The target is a chromo domain-containing protein from Gamasina.

Target sequence: MVSAEEKKDELRSDGEKKEKKARGFERGLEAEKILGATDAAGELMFLMKWKDSSDADVVPAKVANVKCPQVVIKYYEERLVWDSSTCGKDKK

Starting nanobody sequence: QVQLQESGGGLVQAGGSLRLSCTTSGLTFRIVFMSWFRQAPGEEREFVGAIDLFGGRTDYADSVKGRFTISRDNAKNTFYLQMNSLKTEDTAVYYCAALVYDPGYGGDFDHYWGQGTQVTVSS

In silico complex, binder last:
Amino acid sequence: MVSAEEKKDELRSDGEKKEKKARGFERGLEAEKILGATDAAGELMFLMKWKDSSDADVVPAKVANVKCPQVVIKYYEERLVWDSSTCGKDKK
Amino acid sequence: QVQLQESGGGLVQAGGSLRLSCTTSGLTFRIVFMSWFRQAPGEEREFVGAIDLFGGRTDYADSVKGRFTISRDNAKNTFYLQMNSLKTEDTAVYYCAALVYDPGYGGDFDHYWGQGTQVTVSS
């Protein structure tokens, strides 16, 4: 049972937080699209936009690859860069 | 523990340019992404673009790609949104957001949001 004061010190509260808040796929929402990717935490992570939510949060790519593979595939397809002449067919 | 403040909004004519700033302070080393979002009255908040703070990769919404550019100035702890070729549909309150990694509580991520800056594009 969380105390009435836990809300007041949310940022630096004790390490015994219980069920603080769901994040990522724990929110039970359907993934809509990936907004970006980072490896800042030592592994590939995606910034995920969720359907029916105006918020986004980050999930590990390894989890997203399993839970929403079509969303991940679409993200990579949109960023596919051909190493031979896609850019070199040029307009200059 | 991370504070964000947007600035640089205002009134601008269609076709014009404007540069927004987002100054960060506090425990900025925990920030993983910096993002820009916008919200027009009566609409849901819309993603505009993001930058990965370690790899420097940027991603943009299709509606702004080619017109908007995110950049940063590490010496000033400031991120910029350069908006060119502005259209009336770009009128919105623009928010910067930081996605912060919190290792002390199960390794979760939280968003911090600025207060927003109004951009109004007139025809």

Every structure and binding outcome here comes from computation rather than experiment.

## Mutant 1: F54K

F54K, in CDR2, improves predicted binding. The starting nanobody has no reliably modelled pose, whereas the mutant docks with K54 forming a salt bridge to target D39. Replacing a hydrophobic ring with a complementary charge plausibly anchors the loop. This mutant becomes the parent sequence, on which new mutations are made.

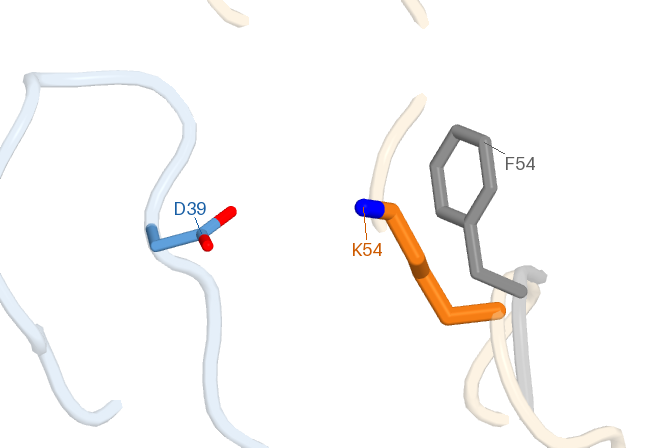
F54K beside target D39, with the old binder laid onto the new pose (old side chain gray, new orange, target residues blue). Each close-up shows one of several predicted models, with close polar atoms joined by dashes; the text follows the consensus of the predictions, so the two can differ.

## Mutant 2: Y101Q/H111I

With Y101Q/H111I in CDR3, predicted affinity is lower. In the parent sequence, Y101 rests against target A40 and A41, while H111 contacts target A56 and hydrogen-bonds to its backbone. Isoleucine's side chain cannot make that bond, and glutamine offers less flat surface. Either loss could explain why the pose becomes uncertain, and neither mutation is kept.

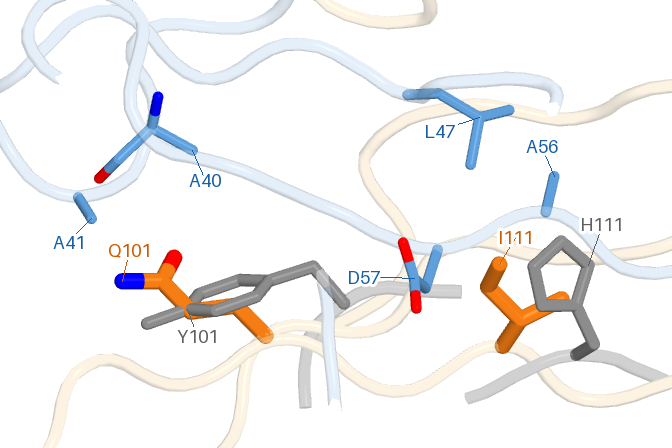
Y101Q/H111I with target A40, A41, L47, A56 and D57.

## Mutant 3: D108E

D108E, in CDR3, leaves predicted binding essentially unchanged and is not retained. Binder D108 forms a salt bridge with target R23, but the longer glutamate finds no stable partner. That bridge therefore seems dispensable here, at least while the negative charge remains.

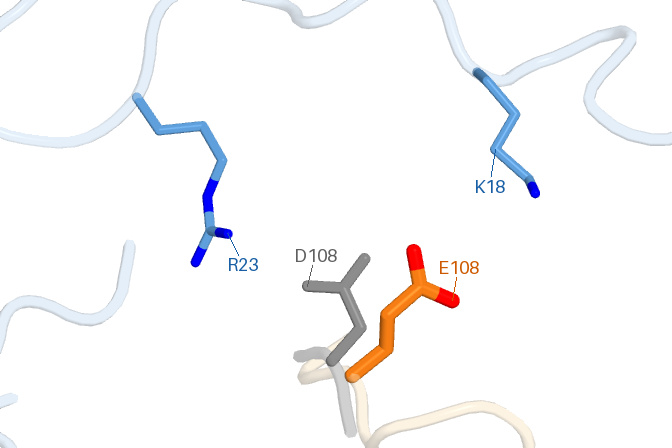
D108E with target K18 and R23.

## Mutant 4: D59L/L99F

Predicted affinity is about the same for D59L/L99F, so the parent sequence stands. CDR2 position 59 trades salt bridges with target K33 and R79 for packing against target L35, and escapes the like charge of target E78. In CDR3, F99 adds target A56 to leucine's contacts with L47 and V58. The binder also shifts, gaining and losing contacts elsewhere, and these effects may cancel.

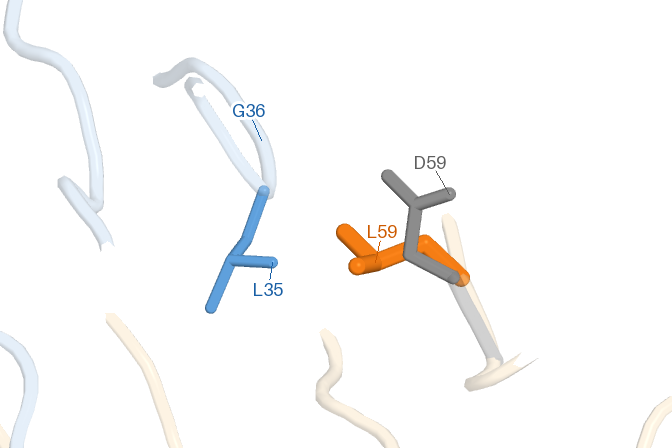
D59L with target L35 and G36, the old binder superposed on the new pose.

## Mutant 5: D52E

D52E, in CDR2, makes no clear difference to predicted binding and is set aside. Aspartate only grazes target A37, whereas glutamate reaches target G36 and hydrogen-bonds to target Y75 and the A37 backbone. However, binder H111 loses its hydrogen bond to target A56, which may offset the gain.

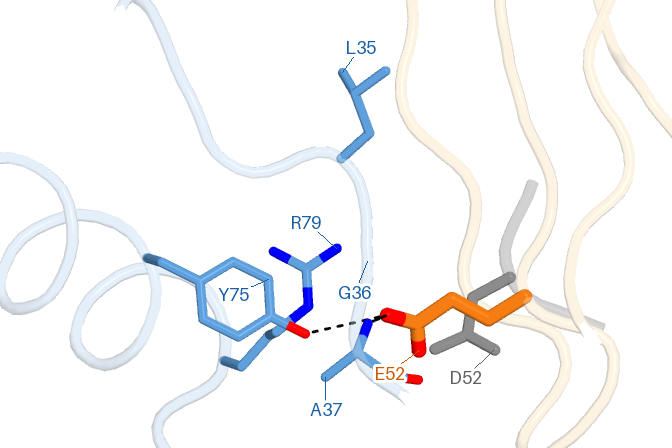
D52E with target G36, A37, Y75 and R79.

## Mutant 6: S35F/D52S/Y101S

S35F/D52S/Y101S, spanning all three CDRs, sharply reduces predicted binding and is discarded. No dependable pose remains. Binder S35 has no lasting target contact, so a bulky ring there might crowd the nanobody itself. Serine at 101 also removes the ring that covers target A40 and A41, but the three effects cannot be separated.

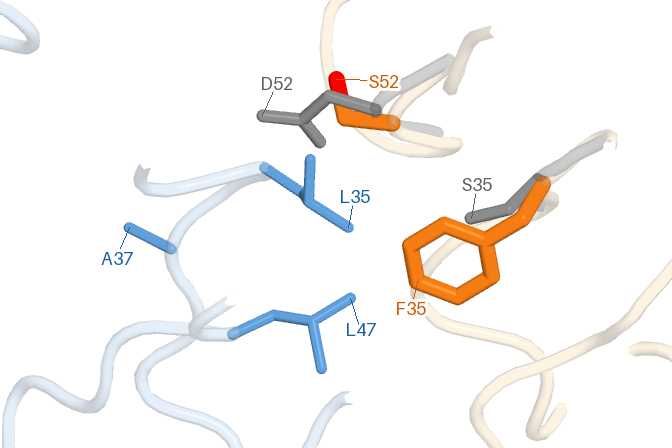
S35F/D52S with target L35, A37 and L47, the mutant superposed on the earlier pose.

## Mutant 7: D52E/H111W

Predicted affinity is higher with D52E/H111W, which becomes the parent sequence. Binder E52 contacts target G36, hydrogen-bonds to Y75 and pairs with R79. Binder W111 preserves the hydrogen bond to the target A56 backbone, and its larger ring reaches target L47. Binder R45 and R57 gain salt bridges to target D55 and E78, respectively. Since D52E alone is neutral, tryptophan appears to make the difference, by itself or together with E52.

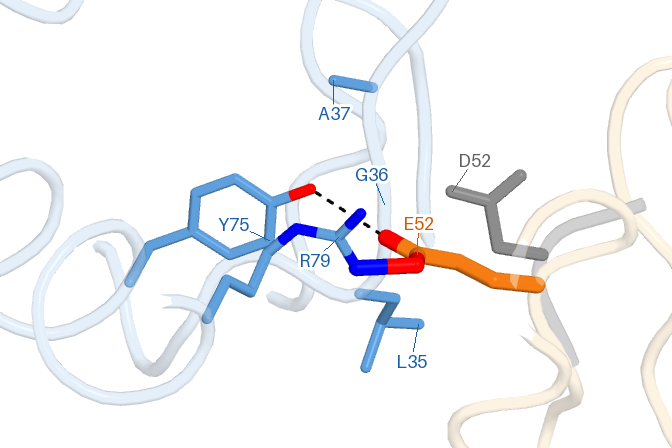
D52E with target L35, G36, A37, Y75 and R79.

## Mutant 8: D59T/F109Y/W111L

D59T/F109Y/W111L lowers predicted affinity and is dropped. In a shifted pose, binder position 59 exchanges a salt bridge to target K33 for a hydrogen bond to target R79. In CDR3, Y109 stays against target T38 and V58 and hydrogen-bonds to the A41 backbone. Binder L111 merely brushes target A56, losing both the hydrogen bond and the L47 packing. That loss is a plausible cause, though it is not tested alone.

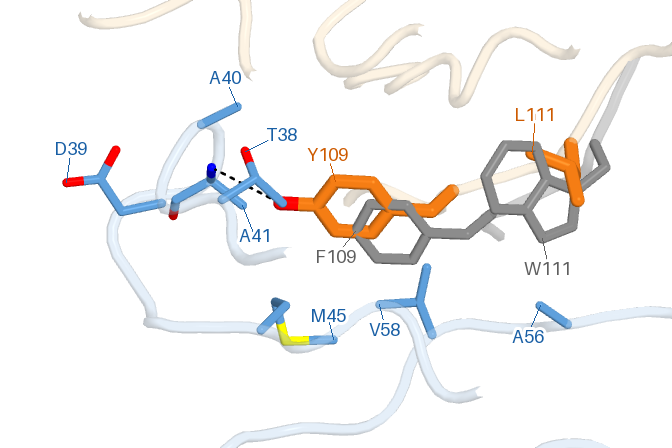
F109Y/W111L with target T38, A41, M45, A56 and V58, the old binder superposed on the new pose.

## Mutant 9: V32A/F33L

Predicted binding is reduced by V32A/F33L in CDR1, and the parent sequence stays. Binder F33 spreads across target G36, A37, T38 and L47, while leucine reaches only G36 and L47. Binder A32 settles against target T38, but the two smaller side chains apparently fit less well in this setting.

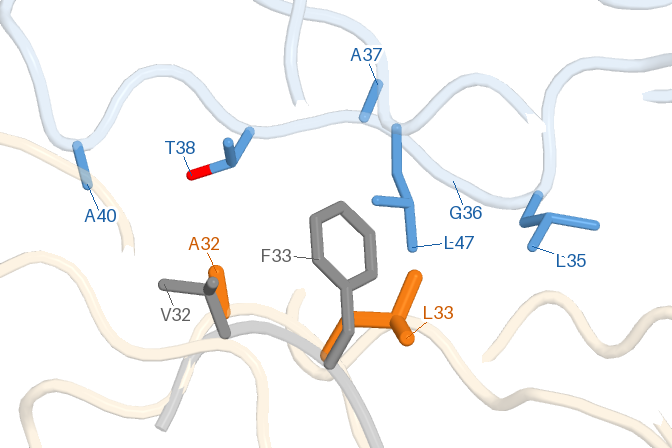
V32A/F33L with target G36, A37, T38, A40 and L47.

## Mutant 10: F33R/E52D/Y101F

F33R/E52D/Y101F gives much lower predicted affinity and is rejected. The mutant cannot be placed reliably. Arginine brings a charge to the uncharged target patch around G36 and L47, which is probably costly. Shortening binder E52 may also break its links to target Y75 and R79, while Y101F removes only a hydroxyl.

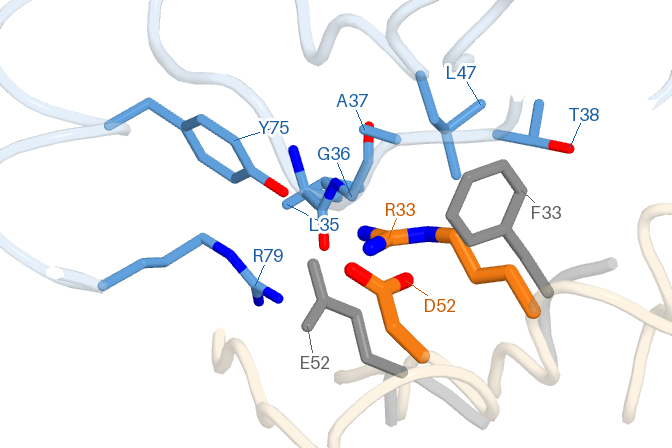
F33R/E52D with target G36, L47, Y75 and R79, the mutant superposed on the earlier pose.

## Mutant 11: F33L/R57F

For F33L/R57F, predicted binding is about level, so neither mutation is adopted. The pose moves, and binder L33 retains only target L47, which binder L99 now also contacts. In CDR2, F57 gives up arginine's salt bridge to target E78 but lies against target R79 and V81. The new packing may balance the losses.

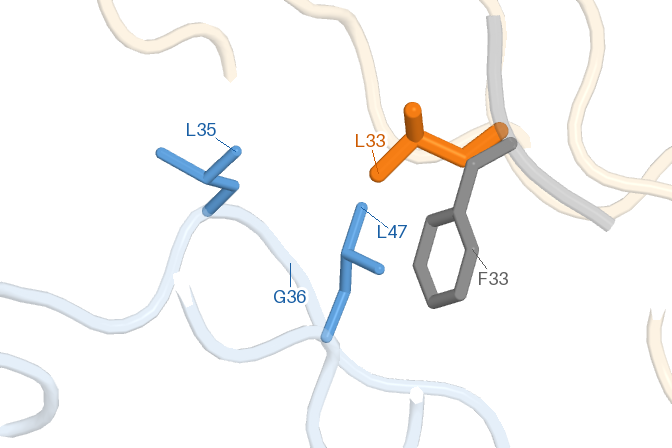
F33L with target L35, G36 and L47, the old binder superposed on the new pose.

## Mutant 12: F33L/G55R

F33L/G55R improves predicted binding and becomes the parent sequence. Where glycine has no stable contact, R55 in CDR2 joins binder K54 in pairing with target D39. Binder L33 only skims target G36 and L47. As the pose shifts, binder D59 takes over from E52 in bonding to target Y75 and R79. Neither earlier mutant containing F33L helps, so the added salt bridge is the likelier source of the gain, although G55R is not isolated.

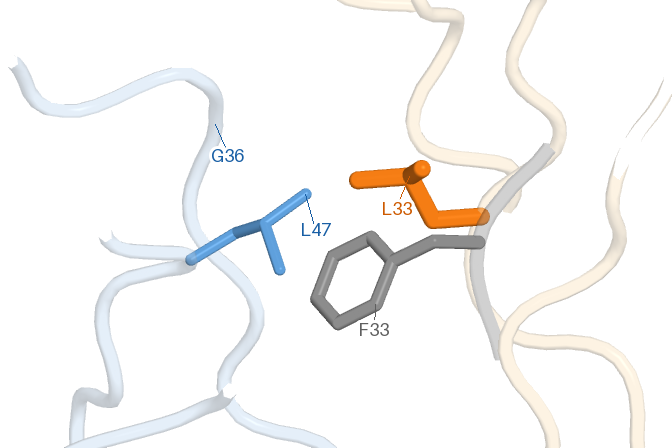
F33L with target G36 and L47, the old binder superposed on the new pose.

## Mutant 13: L99F/D108Q

Predicted affinity is far lower with L99F/D108Q, which is not kept. Binder F99 adds contact with target L47, but Q108 loses the salt bridge to target R23, and in the altered pose binder D59 loses its hydrogen bond to target Y75. Earlier mutants tolerate both F99 and loss of that bridge, so the contacts do not fully explain the drop. Removing the negative charge at 108 may matter.

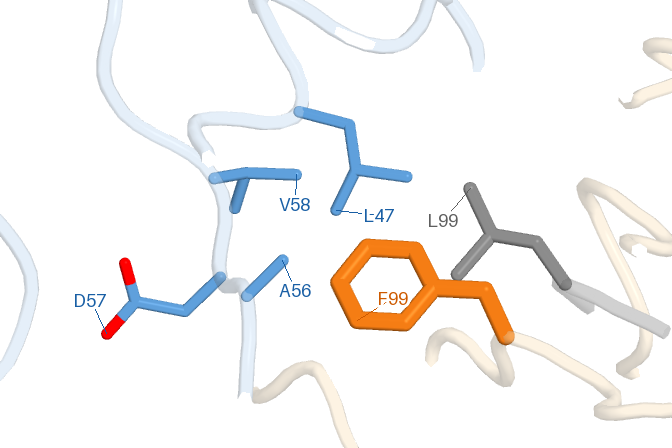
L99F with target L47, A56, D57 and V58.

## Mutant 14: K54Y/D59Y

K54Y/D59Y greatly reduces predicted binding and is discarded. It removes two CDR2 charges: K54, which pairs with target D39, and D59, which bonds to target Y75 and R79. Tyrosine can replace neither salt bridge, which may be why no convincing pose emerges.

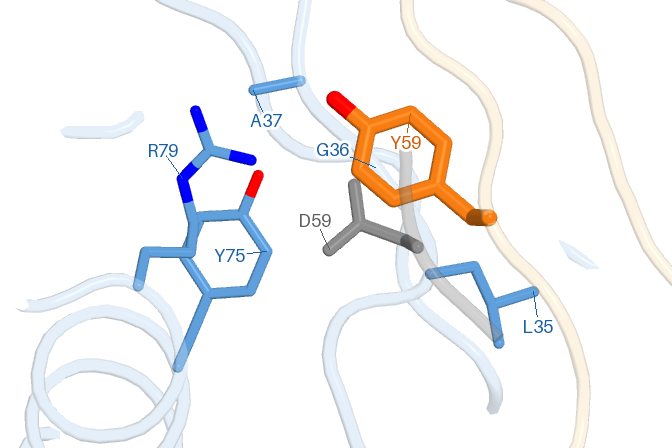
D59Y with target L35, G36, A37, Y75 and R79.

## Mutant 15: L33Q/D59W

With L33Q/D59W, predicted affinity is much lower, and the parent sequence holds. Binder W59 lies against target L35 and G36 without aspartate's bonds to Y75 and R79, while the binder's polar Q33 scarcely reaches target L47. The pose changes, and framework D62 loses its salt bridge to target K33. The added bulk seems a poor substitute for these polar links, though L33Q may contribute.

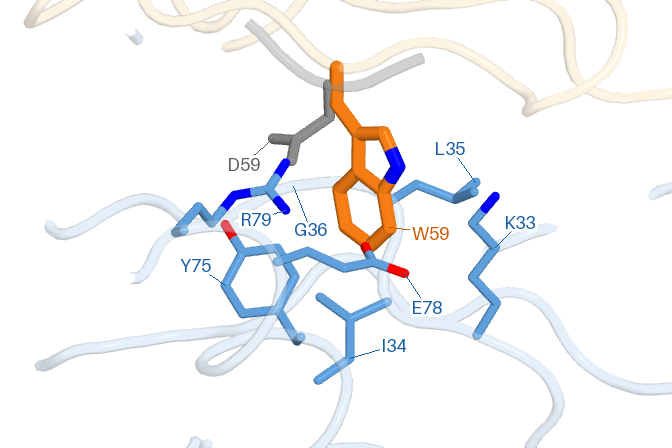
D59W with target K33, L35, G36, Y75 and R79.

## Mutant 16: V32A/V100T/G106Y

V32A/V100T/G106Y raises predicted affinity and is carried forward. Binder A32 lightly touches target T38 and A40. In CDR3, T100, like the valine it replaces, has no stable target contact, and Y106 just reaches target R12. Binder L33 gains packing against target G36, while L99 loses target V58. These small changes do not clearly explain the improvement.

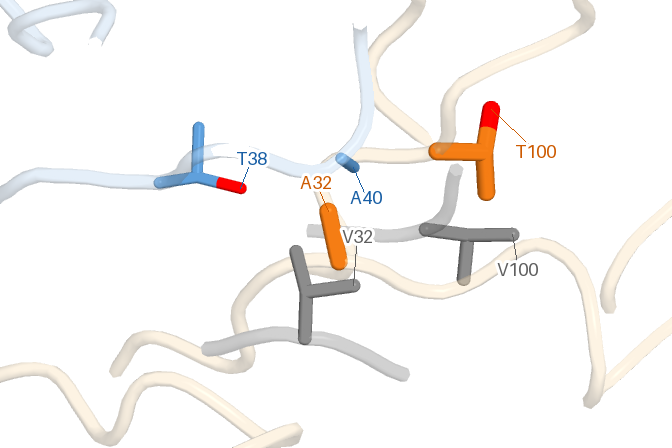
V32A/V100T with target T38 and A40.

## What the predictions favor

Mutant 16 is the best design overall, with a confidently modelled interface and far higher predicted affinity than the start. It carries V32A/F33L/D52E/F54K/G55R/V100T/G106Y/H111W.

Final sequence: QVQLQESGGGLVQAGGSLRLSCTTSGLTFRIALMSWFRQAPGEEREFVGAIELKRGRTDYADSVKGRFTISRDNAKNTFYLQMNSLKTEDTAVYYCAALTYDPGYYGDFDWYWGQGTQVTVSS

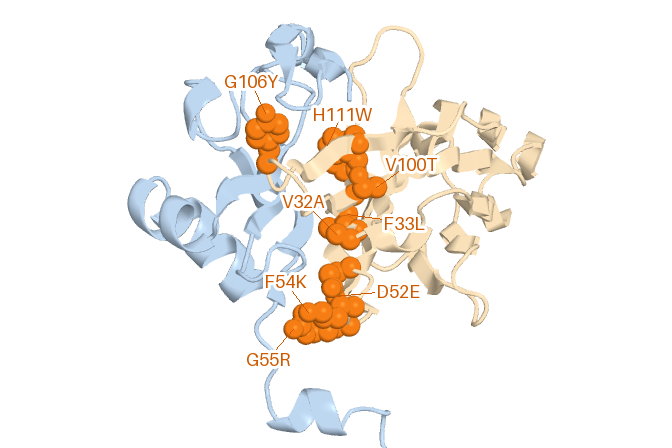
The final complex, with the target pale blue, the binder pale orange and side chains that differ from the start as orange spheres.

The predictions favor complementary charges alongside hydrophobic packing. Positive side chains at binder positions 54 and 55 pair with target D39. Aspartate suits position 59, engaging target Y75 and R79, and position 108, engaging target R12 and R23. Framework R45 and D62 add salt bridges to target D55 and K33.

Aromatic residues supply much of the packing: binder F47 on target L35, Y101 on target A40 and A41, and F109 on target T38, A41, M45 and V58. At 111, tryptophan both covers target L47 and hydrogen-bonds to the A56 backbone. Binder position 33 appears to prefer a hydrophobic residue.

The predictions disfavor polar or charged residues at binder position 33, bulky rings at 59, loss of the rings at 101 or 111, and loss of charge at 54 or 108. Most of these warnings come from combined mutations, so each is a guide rather than an isolated effect.